The starting design was a 120-residue nanobody (VHH) modelled against a bacterial protein containing an Activator of Hsp90 ATPase homologue 1/2-like C-terminal domain.

Target sequence: MDFTLTTQIKATPKQIYKSWLSTQRHTKMTGSPAYVSDKVGDIFKAWRGYITGSNIKLEPYNRIVQSWRSSNFEDSESDSQIEVLLSENGEETTLTLNHTNLPESGEHYKEGWEKHYFEPMRQYFEGLNED

Starting nanobody: QVQLQESGGGLVQAGGSLRLSCAASGSINPMSIVDWDRQAPGKQRELVATIASGGSTNYADSVKGRFTISRDNAKNTVYLQMNSLKPEDTAVYYCNAVMRISPRKTKFYWGQGTQVTVSS

Co-folded model of the target and the binder:
């Protein structure tokens, strides 16, 4: 199954892109341990290993394409794919998440993205602007 | 079936050393990102050390200068050398690893843990 989610974040595309692909910043913004890279082909993990994948395509400050698997995937299932698109919209960035090639049982990942990524990210970046 | 097997735990006096090993059995795929975690009684599991496939390492502040993570790619094994052990290092130590199973398939594995007990 496939879905698209959109959110607005009070940060530049550069800030979001660098934070998504930084081990330290990704960990801080989600509140859960990650190990990520800014290099095409590198393996990553997020959420203490609940999520794993690799970097497929990286277009600086614009687009991130990663393979994506959770611990709930069955051994017979290939990784899904995410595409993160970043577009400036005034003082904010529109983040569009395309999640494709999910198992048919993947509807619950929509709520997971909002709860574990979008809301924490909005809070994280708003906290940076309060300096 | 792939399993991570920890070994090298045991009882040691404070100030002593132990070397933990984490080996992948049942797989020819190399471990990529490998962590050692630990969990003491009544506490949450904490990250101790990480080693990536390229050899980059990270350590928790509580173990820096005392613990060293290393890998032997030929044996598909990761080690945790623990020196200057303290009673607060007493915990079950778990390894975990990400493996690339195929070009578009990664998978995360946990070991069952090995007990480390440091006596005063």
């Amino acid at each position: 199954m496939d879905f698209t989610l959109t959110t607005q974040i009070k940060a530049t595309p550069k800030q979001i892109y660098k934070s998504w692909l930084s081990t330290q910043r990704h960990t801080k913004m989600t509140g859960s341990p990650a190990y990520v890279s800014d290099k095409v082909g590198d393996i990553f993990k997020a959420w203490r290993g609940y999520i794993t994948g690799s970097n497929i395509k990286l277009e600086p400050y614009n687009r991130i394409v990663q393979s994506w698997r959770s611990s709930n995937f069955e051994d017979s299932e290939s990784d899904s794919q995410i595409e993160v698109l970043l577009s400036e919209n005034g003082e904010e960035t529109t983040l569009t998440l395309n999640h494709t090639n999910l198992p048919e049982s993947g509807e619950h990942y929509k709520e997971g993205w909002e709860k574990h990524y979008f809301e924490p990210m909005r809070q994280y970046f708003e906290g940076l602007n309060e300096d | 079936q792939v399993q991570l097997q920890e070994s090298g735990g045991g009882l040691v006096q404070a100030g002593g050393s132990l070397r933990l090993s984490c080996a992948a059995s049942g797989s020819i795929n190399p471990m990529s990102i490998v962590d050692w975690d630990r969990q003491a009684p009544g506490k949450q599991r904490e990250l101790v050390a990480t080693i990536a496939s390229g050899g980059s390492t990270n350590y928790a502040d509580s173990v820096k200068g005392r613990f060293t993570i290393s890998r032997d790619n030929a044996k598909n094994t990761v080690y945790l050398q623990m020196n200057s052990l303290k009673p607060e290092d007493t915990a079950v130590y778990y390894c975990n690893a990400v493996m690339r199973i195929s070009p578009r398939k990664t998978k995360f594995y946990w070991g069952q843990g090995t007990q480390v007990t440091v006596s005063s």

Nothing was measured in a laboratory; every structure and outcome was computed. Residues are numbered sequentially along each chain, not by an antibody scheme.

The nanobody lay across the target's strands and neighbouring loops. In CDR1, Ile33 rested against target Tyr35, Ile43, Phe44 and Lys45, while Asp35 formed a salt bridge with that lysine. CDR2 met target Tyr35, and CDR3 reached from the strands to the loop bearing target Asp75 and Asp79. Each candidate was built from, and compared with, the best design so far, called the reference.

## Candidate 1: R104I+T106F

Predicted engagement of the target by the R104I+T106F variant waned sharply. Binder Arg104 had hydrogen-bonded to target Asp79 and Gln81, while Thr106 lay against target Ile43 and Gly53 amid a hydrogen-bond network. Phenylalanine probably overfilled that site, but no reliable complex emerged, and the substitutions could not be separated.

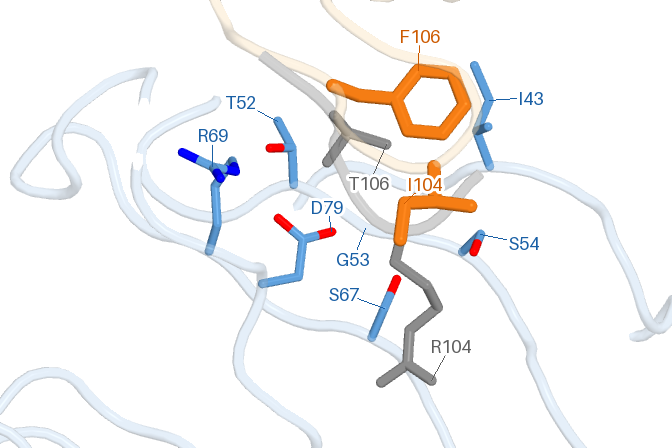
R104I+T106F near target Ile43, Thr52 and Asp79, with old side chains gray, new ones orange and target residues blue. Only one of the repeated predictions is pictured each time, with dashes for its possible hydrogen bonds; the text goes by what most predictions agree on, which may be fewer bonds.

## Candidate 2: I33V+T50S

The I33V+T50S variant's predicted grip was far looser than before. Binder Ile33 and Thr50 had both leaned on target Tyr35. Each substitution removed just one carbon, yet the model could no longer place the nanobody with confidence, suggesting that this patch depended on close nonpolar contact.

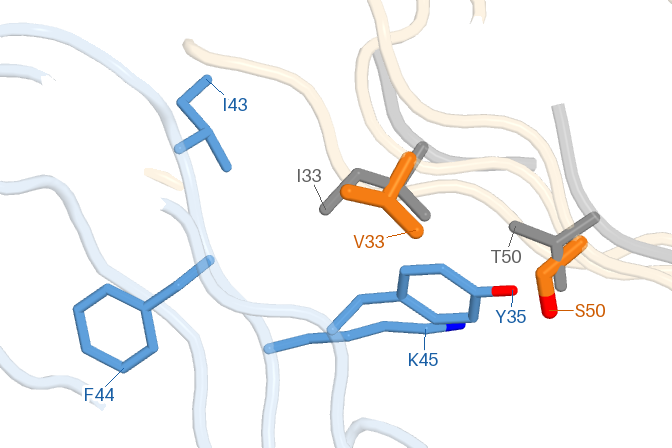
I33V+T50S beside target Tyr35, Ile43, Phe44 and Lys45.

## Candidate 3: F108S

The F108S variant was predicted to be a better binder and became the reference. Serine kept phenylalanine's contact with target Gly49, while binder Trp110 gained contact with target Arg48 and binder Thr106 added a backbone hydrogen bond to target Thr52. Removing the ring apparently let neighbouring residues settle closer.

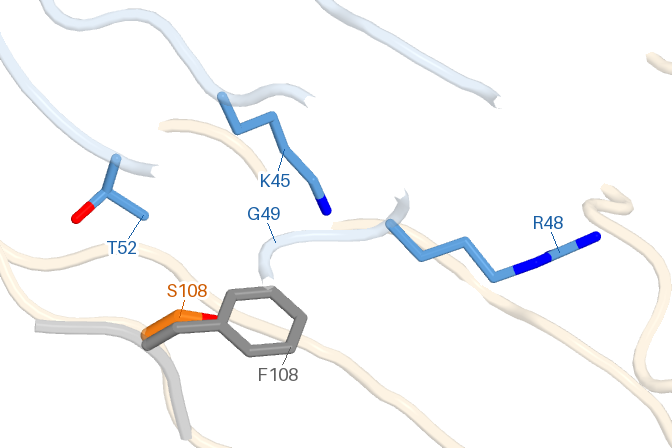
F108S beside target Arg48, Gly49 and Thr52.

## Candidate 4: G55P+K105R+S108Q

Carrying G55P+K105R+S108Q, the nanobody underperformed the reference in predicted binding. Binder position 55 made no lasting contact either way, and Arg105 added a salt bridge to target Asp75. However, Gln108 only grazed target Gly49, the Trp110 contact vanished, and binder Thr106 lost backbone bonds to target Thr52 and Asp79. Renewed bulk at 108 was a plausible cause.

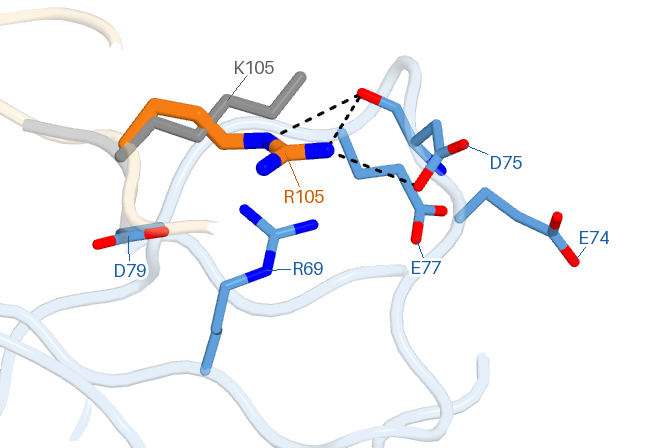
K105R near target Arg69 and Asp75.

## Candidate 5: A52Y

The A52Y substitution greatly loosened the modelled hold. Binder Ala52 had sat directly against target Tyr35, and with tyrosine in its place no convincing complex formed. The site probably had room for a methyl group but not a ring.

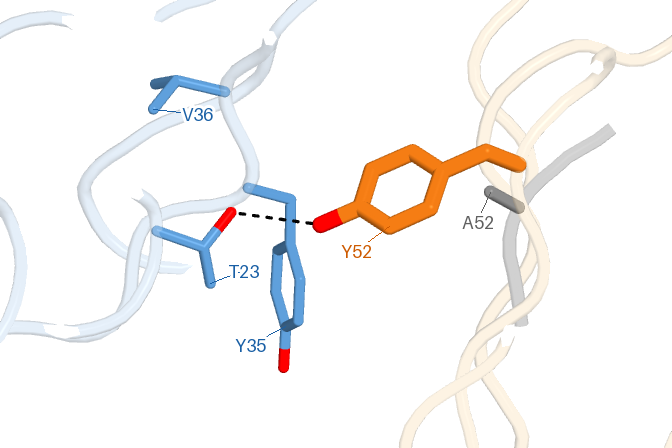
A52Y beside target Thr23, Tyr35 and Val36.

## Candidate 6: D35E+K105S

In the D35E+K105S variant, the predicted bond with the target was weaker than in the reference. Binder Glu35 kept the salt bridge to target Lys45 and added one to Arg48. Ser105, however, lost lysine's hydrogen bond to the target Asp75 backbone and hardly reached target Arg69, while binder Ala52 left target Tyr35. The extra ion pair evidently did not offset these losses.

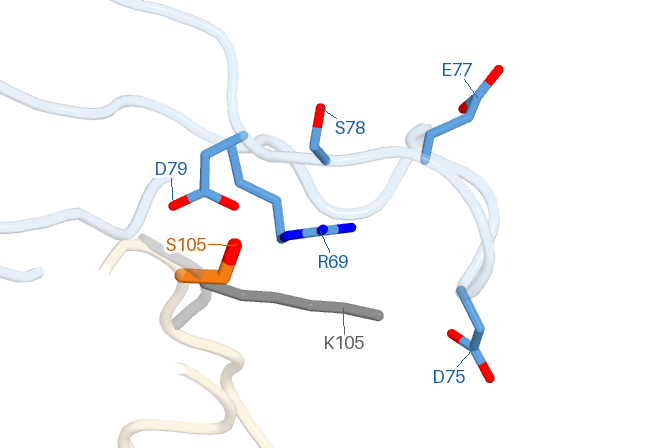
K105S near target Arg69, Ser78 and Asp79.

## Candidate 7: N96F+R100S

Computed engagement by the N96F+R100S variant fell steeply. Binder Asn96 had hydrogen-bonded to target Lys45, and Arg100 had lain along target Ile43 to reach the Gly41 backbone. Phenylalanine lacks a polar group and serine lacks that reach, so either could explain the absence of a dependable complex.

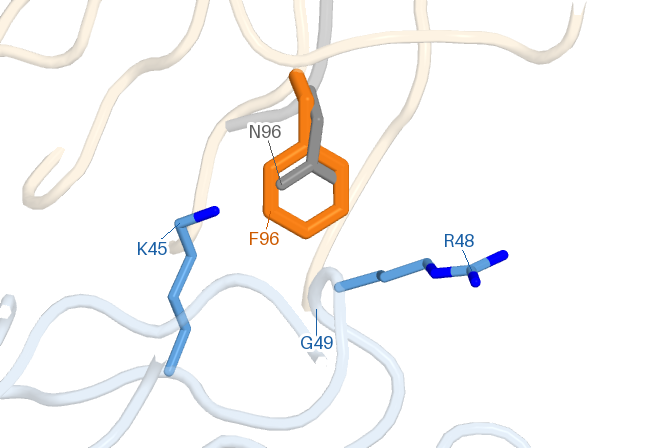
N96F near target Lys45, Arg48 and Gly49.

## Candidate 8: R100D+K107W

The R100D+K107W variant's modelled grip was looser than before. Binder Asp100 still touched target Ile43 but lost the hydrogen bond to Gly41. Trp107 traded a salt bridge with target Asp75 for contact with target Arg69 and Phe73, and binder Thr106 lost a hydrogen bond to target Thr52. The new aromatic contact seemingly did not repay the polar losses.

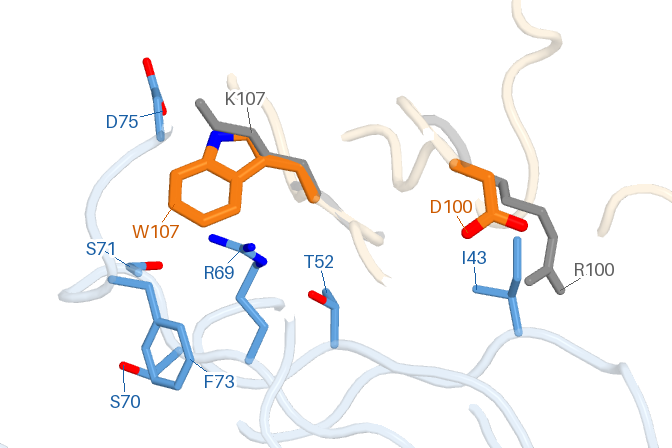
R100D+K107W near target Ile43, Arg69, Phe73 and Asp75.

## Candidate 9: S108R

The S108R variant was predicted to be a much worse binder than the reference. Serine had fitted against target Gly49, whereas arginine yielded no credible arrangement. Repulsion from target Arg48 may have contributed, but the phenylalanine and glutamine results also pointed to limited space.

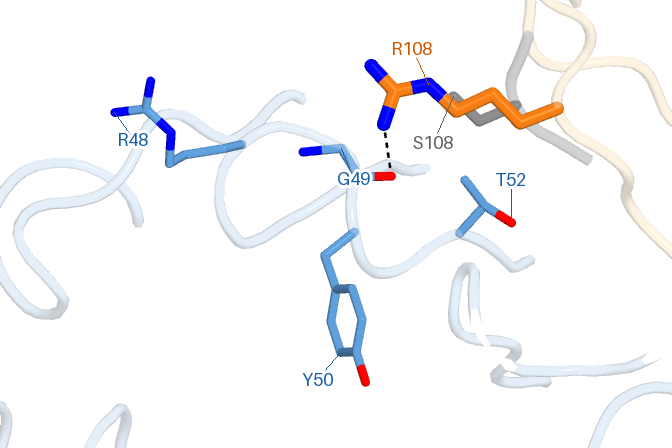
S108R beside target Arg48, Gly49 and Tyr50.

## Candidate 10: R104T+K107L

With R104T+K107L, the nanobody outperformed the reference in predicted binding and replaced it. Binder Thr104 exchanged arginine's hydrogen bond to target Gln81 for one to Ser78, and paired backbone to backbone with target Asp79. Leu107 gave up the salt bridge to target Asp75 and rested on Arg69, while binder Lys105 moved away from that like-charged arginine. A short polar residue seemed to suit the target loop, although neither substitution was tested alone here.

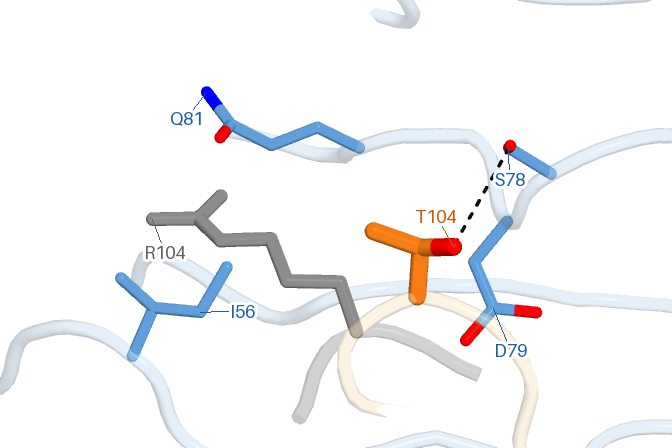
R104T beside target Ser78, Asp79 and Gln81.

## Candidate 11: S32E+V98A

The S32E+V98A substitutions tightened the predicted hold and were carried forward. Binder Glu32 touched target Ile43 as serine had, while Ala98 only brushed target Ile43, Lys45 and Thr52, which valine had pressed against. Binder Arg100 switched its hydrogen bond from target Ser54 back to Gly41. These contacts did not clearly explain the gain.

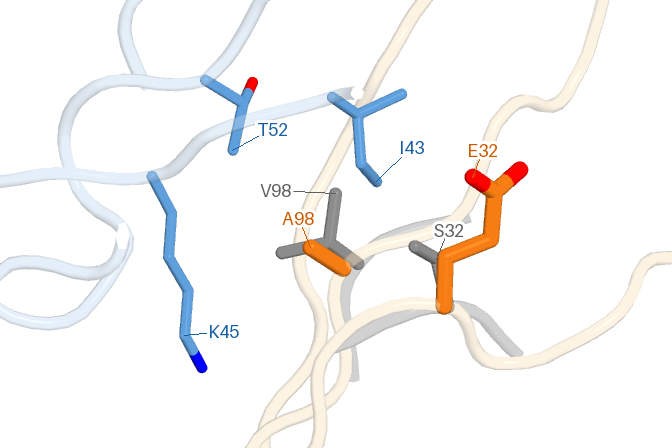
S32E+V98A near target Ile43, Lys45 and Thr52.

## Candidate 12: E32I+S56V

In the E32I+S56V variant, the computed bond was weaker than in the reference. Binder residue 32 still met target Ile43, and residue 56 still only skimmed target Tyr35. Greater hydrophobicity bought no new contacts, and the decline had no visible structural cause.

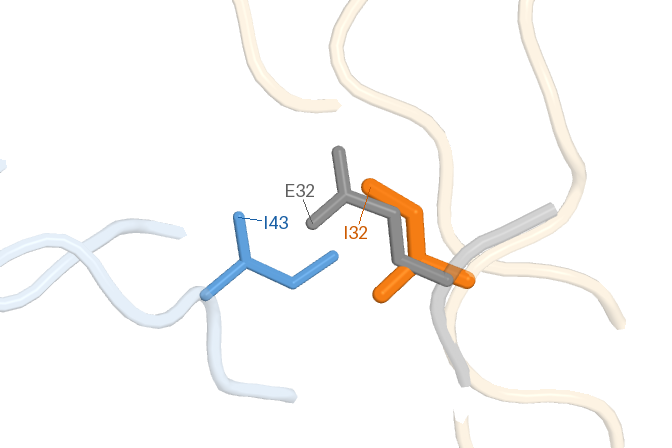
E32I beside target Ile43.

## Candidate 13: L107K

Predicted engagement by the L107K variant persisted essentially unchanged, so the reference stood. Lysine recovered the salt bridge to target Asp75 in place of leucine's contact with Arg69, while binder Thr106 gained hydrogen bonds to target Thr52 and Gly53 but left Ile43. The trade appeared even, hinting that R104T had supplied the gain in candidate 10.

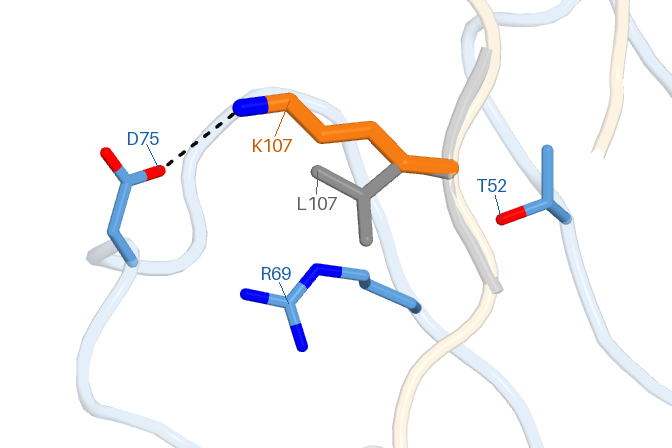
L107K near target Thr52, Arg69 and Asp75.

## Candidate 14: D35S+K105I+L107K

The D35S+K105I+L107K variant's predicted grip was tighter than before, and it became the reference. Binder Ser35 replaced the salt bridge to target Lys45 with a hydrogen bond. Ile105 gave up contacts with target Asp75 and Ser78 to lie against Arg69, presumably without lysine's charge penalty. Lys107 both touched target Arg69 and paired with Asp75. Since L107K alone had been neutral, the gain probably required one or both of the other substitutions.

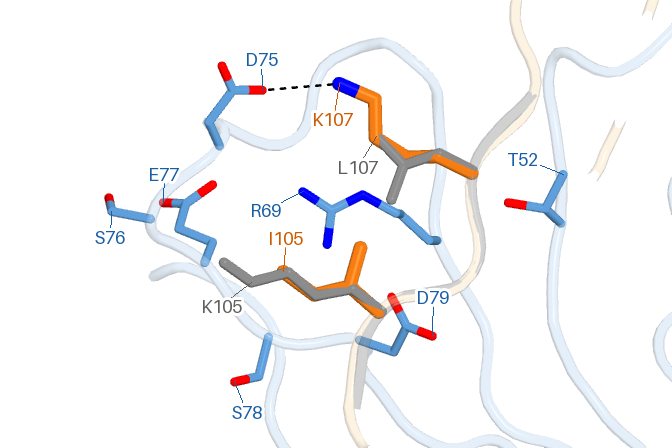
K105I+L107K around target Arg69 and Asp75.

## Candidate 15: R100V+T106S

The R100V+T106S variant was computed to be a far worse binder, with no trustworthy complex. Valine could not reproduce binder Arg100's hydrogen bond to target Gly41, and serine lacked the methyl group of Thr106, which had nestled against target Ile43 and Gly53. Either loss might have been responsible.

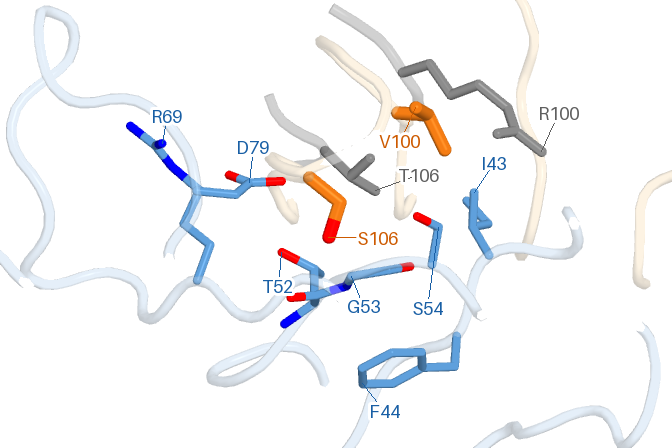
R100V+T106S laid onto the earlier design's pose, near target Ile43, Gly53 and Asp79.

## Candidate 16: S35R+T104R+I105T

Bearing S35R+T104R+I105T, the nanobody fell far short of the reference in predicted binding, and its placement became uncertain. Arginine at binder position 35 put a positive charge where serine had bonded to target Lys45. The other substitutions removed the hydroxyl that met target Ser78 and trimmed the side chain lying on target Arg69. Earlier designs had tolerated Arg104, making it an unlikely sole cause.

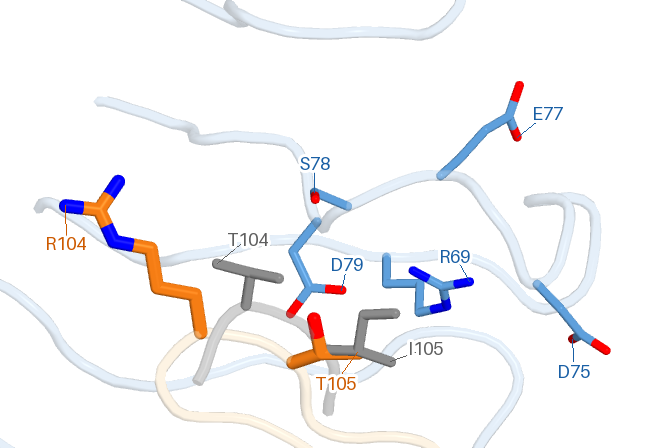
T104R+I105T laid onto the earlier design's pose, near target Arg69, Ser78 and Asp79.

## Candidate 17: A52L+T104S

The A52L+T104S substitutions loosened the predicted hold. Binder Leu52 still touched target Tyr35, and Ser104 kept threonine's hydrogen bonds to target Ser78 and Asp79. The contacts therefore offered no explanation, although crowding at 52 would agree with the A52Y result.

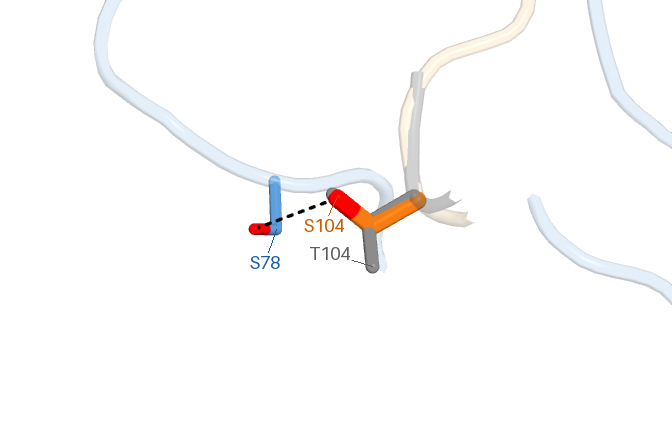
T104S beside target Ser78.

## The resulting design

Candidate 14 was the best overall, with a confidently modelled interface and predicted binding far better than at the start. It carried S32E+D35S+V98A+R104T+K105I+F108S, position 107 having returned to lysine.

Final nanobody: QVQLQESGGGLVQAGGSLRLSCAASGSINPMEIVSWDRQAPGKQRELVATIASGGSTNYADSVKGRFTISRDNAKNTVYLQMNSLKPEDTAVYYCNAAMRISPTITKSYWGQGTQVTVSS

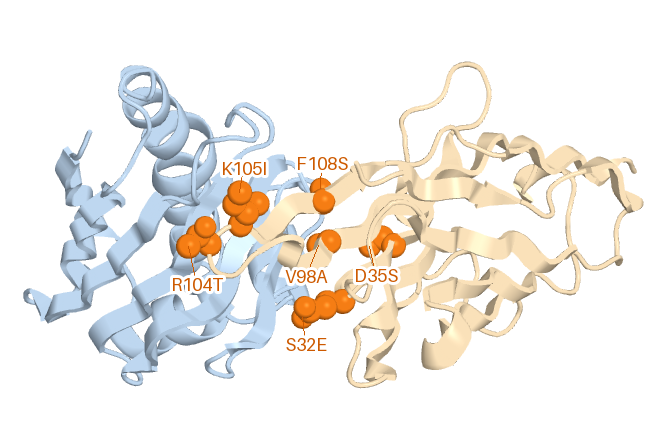
The final complex, with the target pale blue, the binder pale orange and side chains differing from the start as orange spheres.

Around target Tyr35 and Ile43, the predictions favored a close fit from binder Ile33, Thr50 and a small Ala52. Beside target Lys45 they favored the short polar Ser35 and Asn96, with Ala98 nearby. Arg100 supplied a long hydrogen-bond donor to target Gly41, and Thr106 a compact branched side chain against target Ile43 and Gly53. Every candidate that replaced either scored below its reference, though always with another substitution present.

Along the target loop from Asp75 to Asp79, the predictions favored a hydroxyl-bearing Thr104, a nonpolar Ile105 against target Arg69, and either lysine or leucine at 107. A small Ser108 suited target Gly49, leaving framework Trp110 and Asp37 to meet target Arg48.

The clearest things to avoid, tested by single substitutions, were a large ring at binder position 52 and bulk at 108. Combined substitutions also argued against trimming positions 33 and 50, placing positive charge opposite target Lys45, or adding a salt bridge at the expense of the surrounding fit.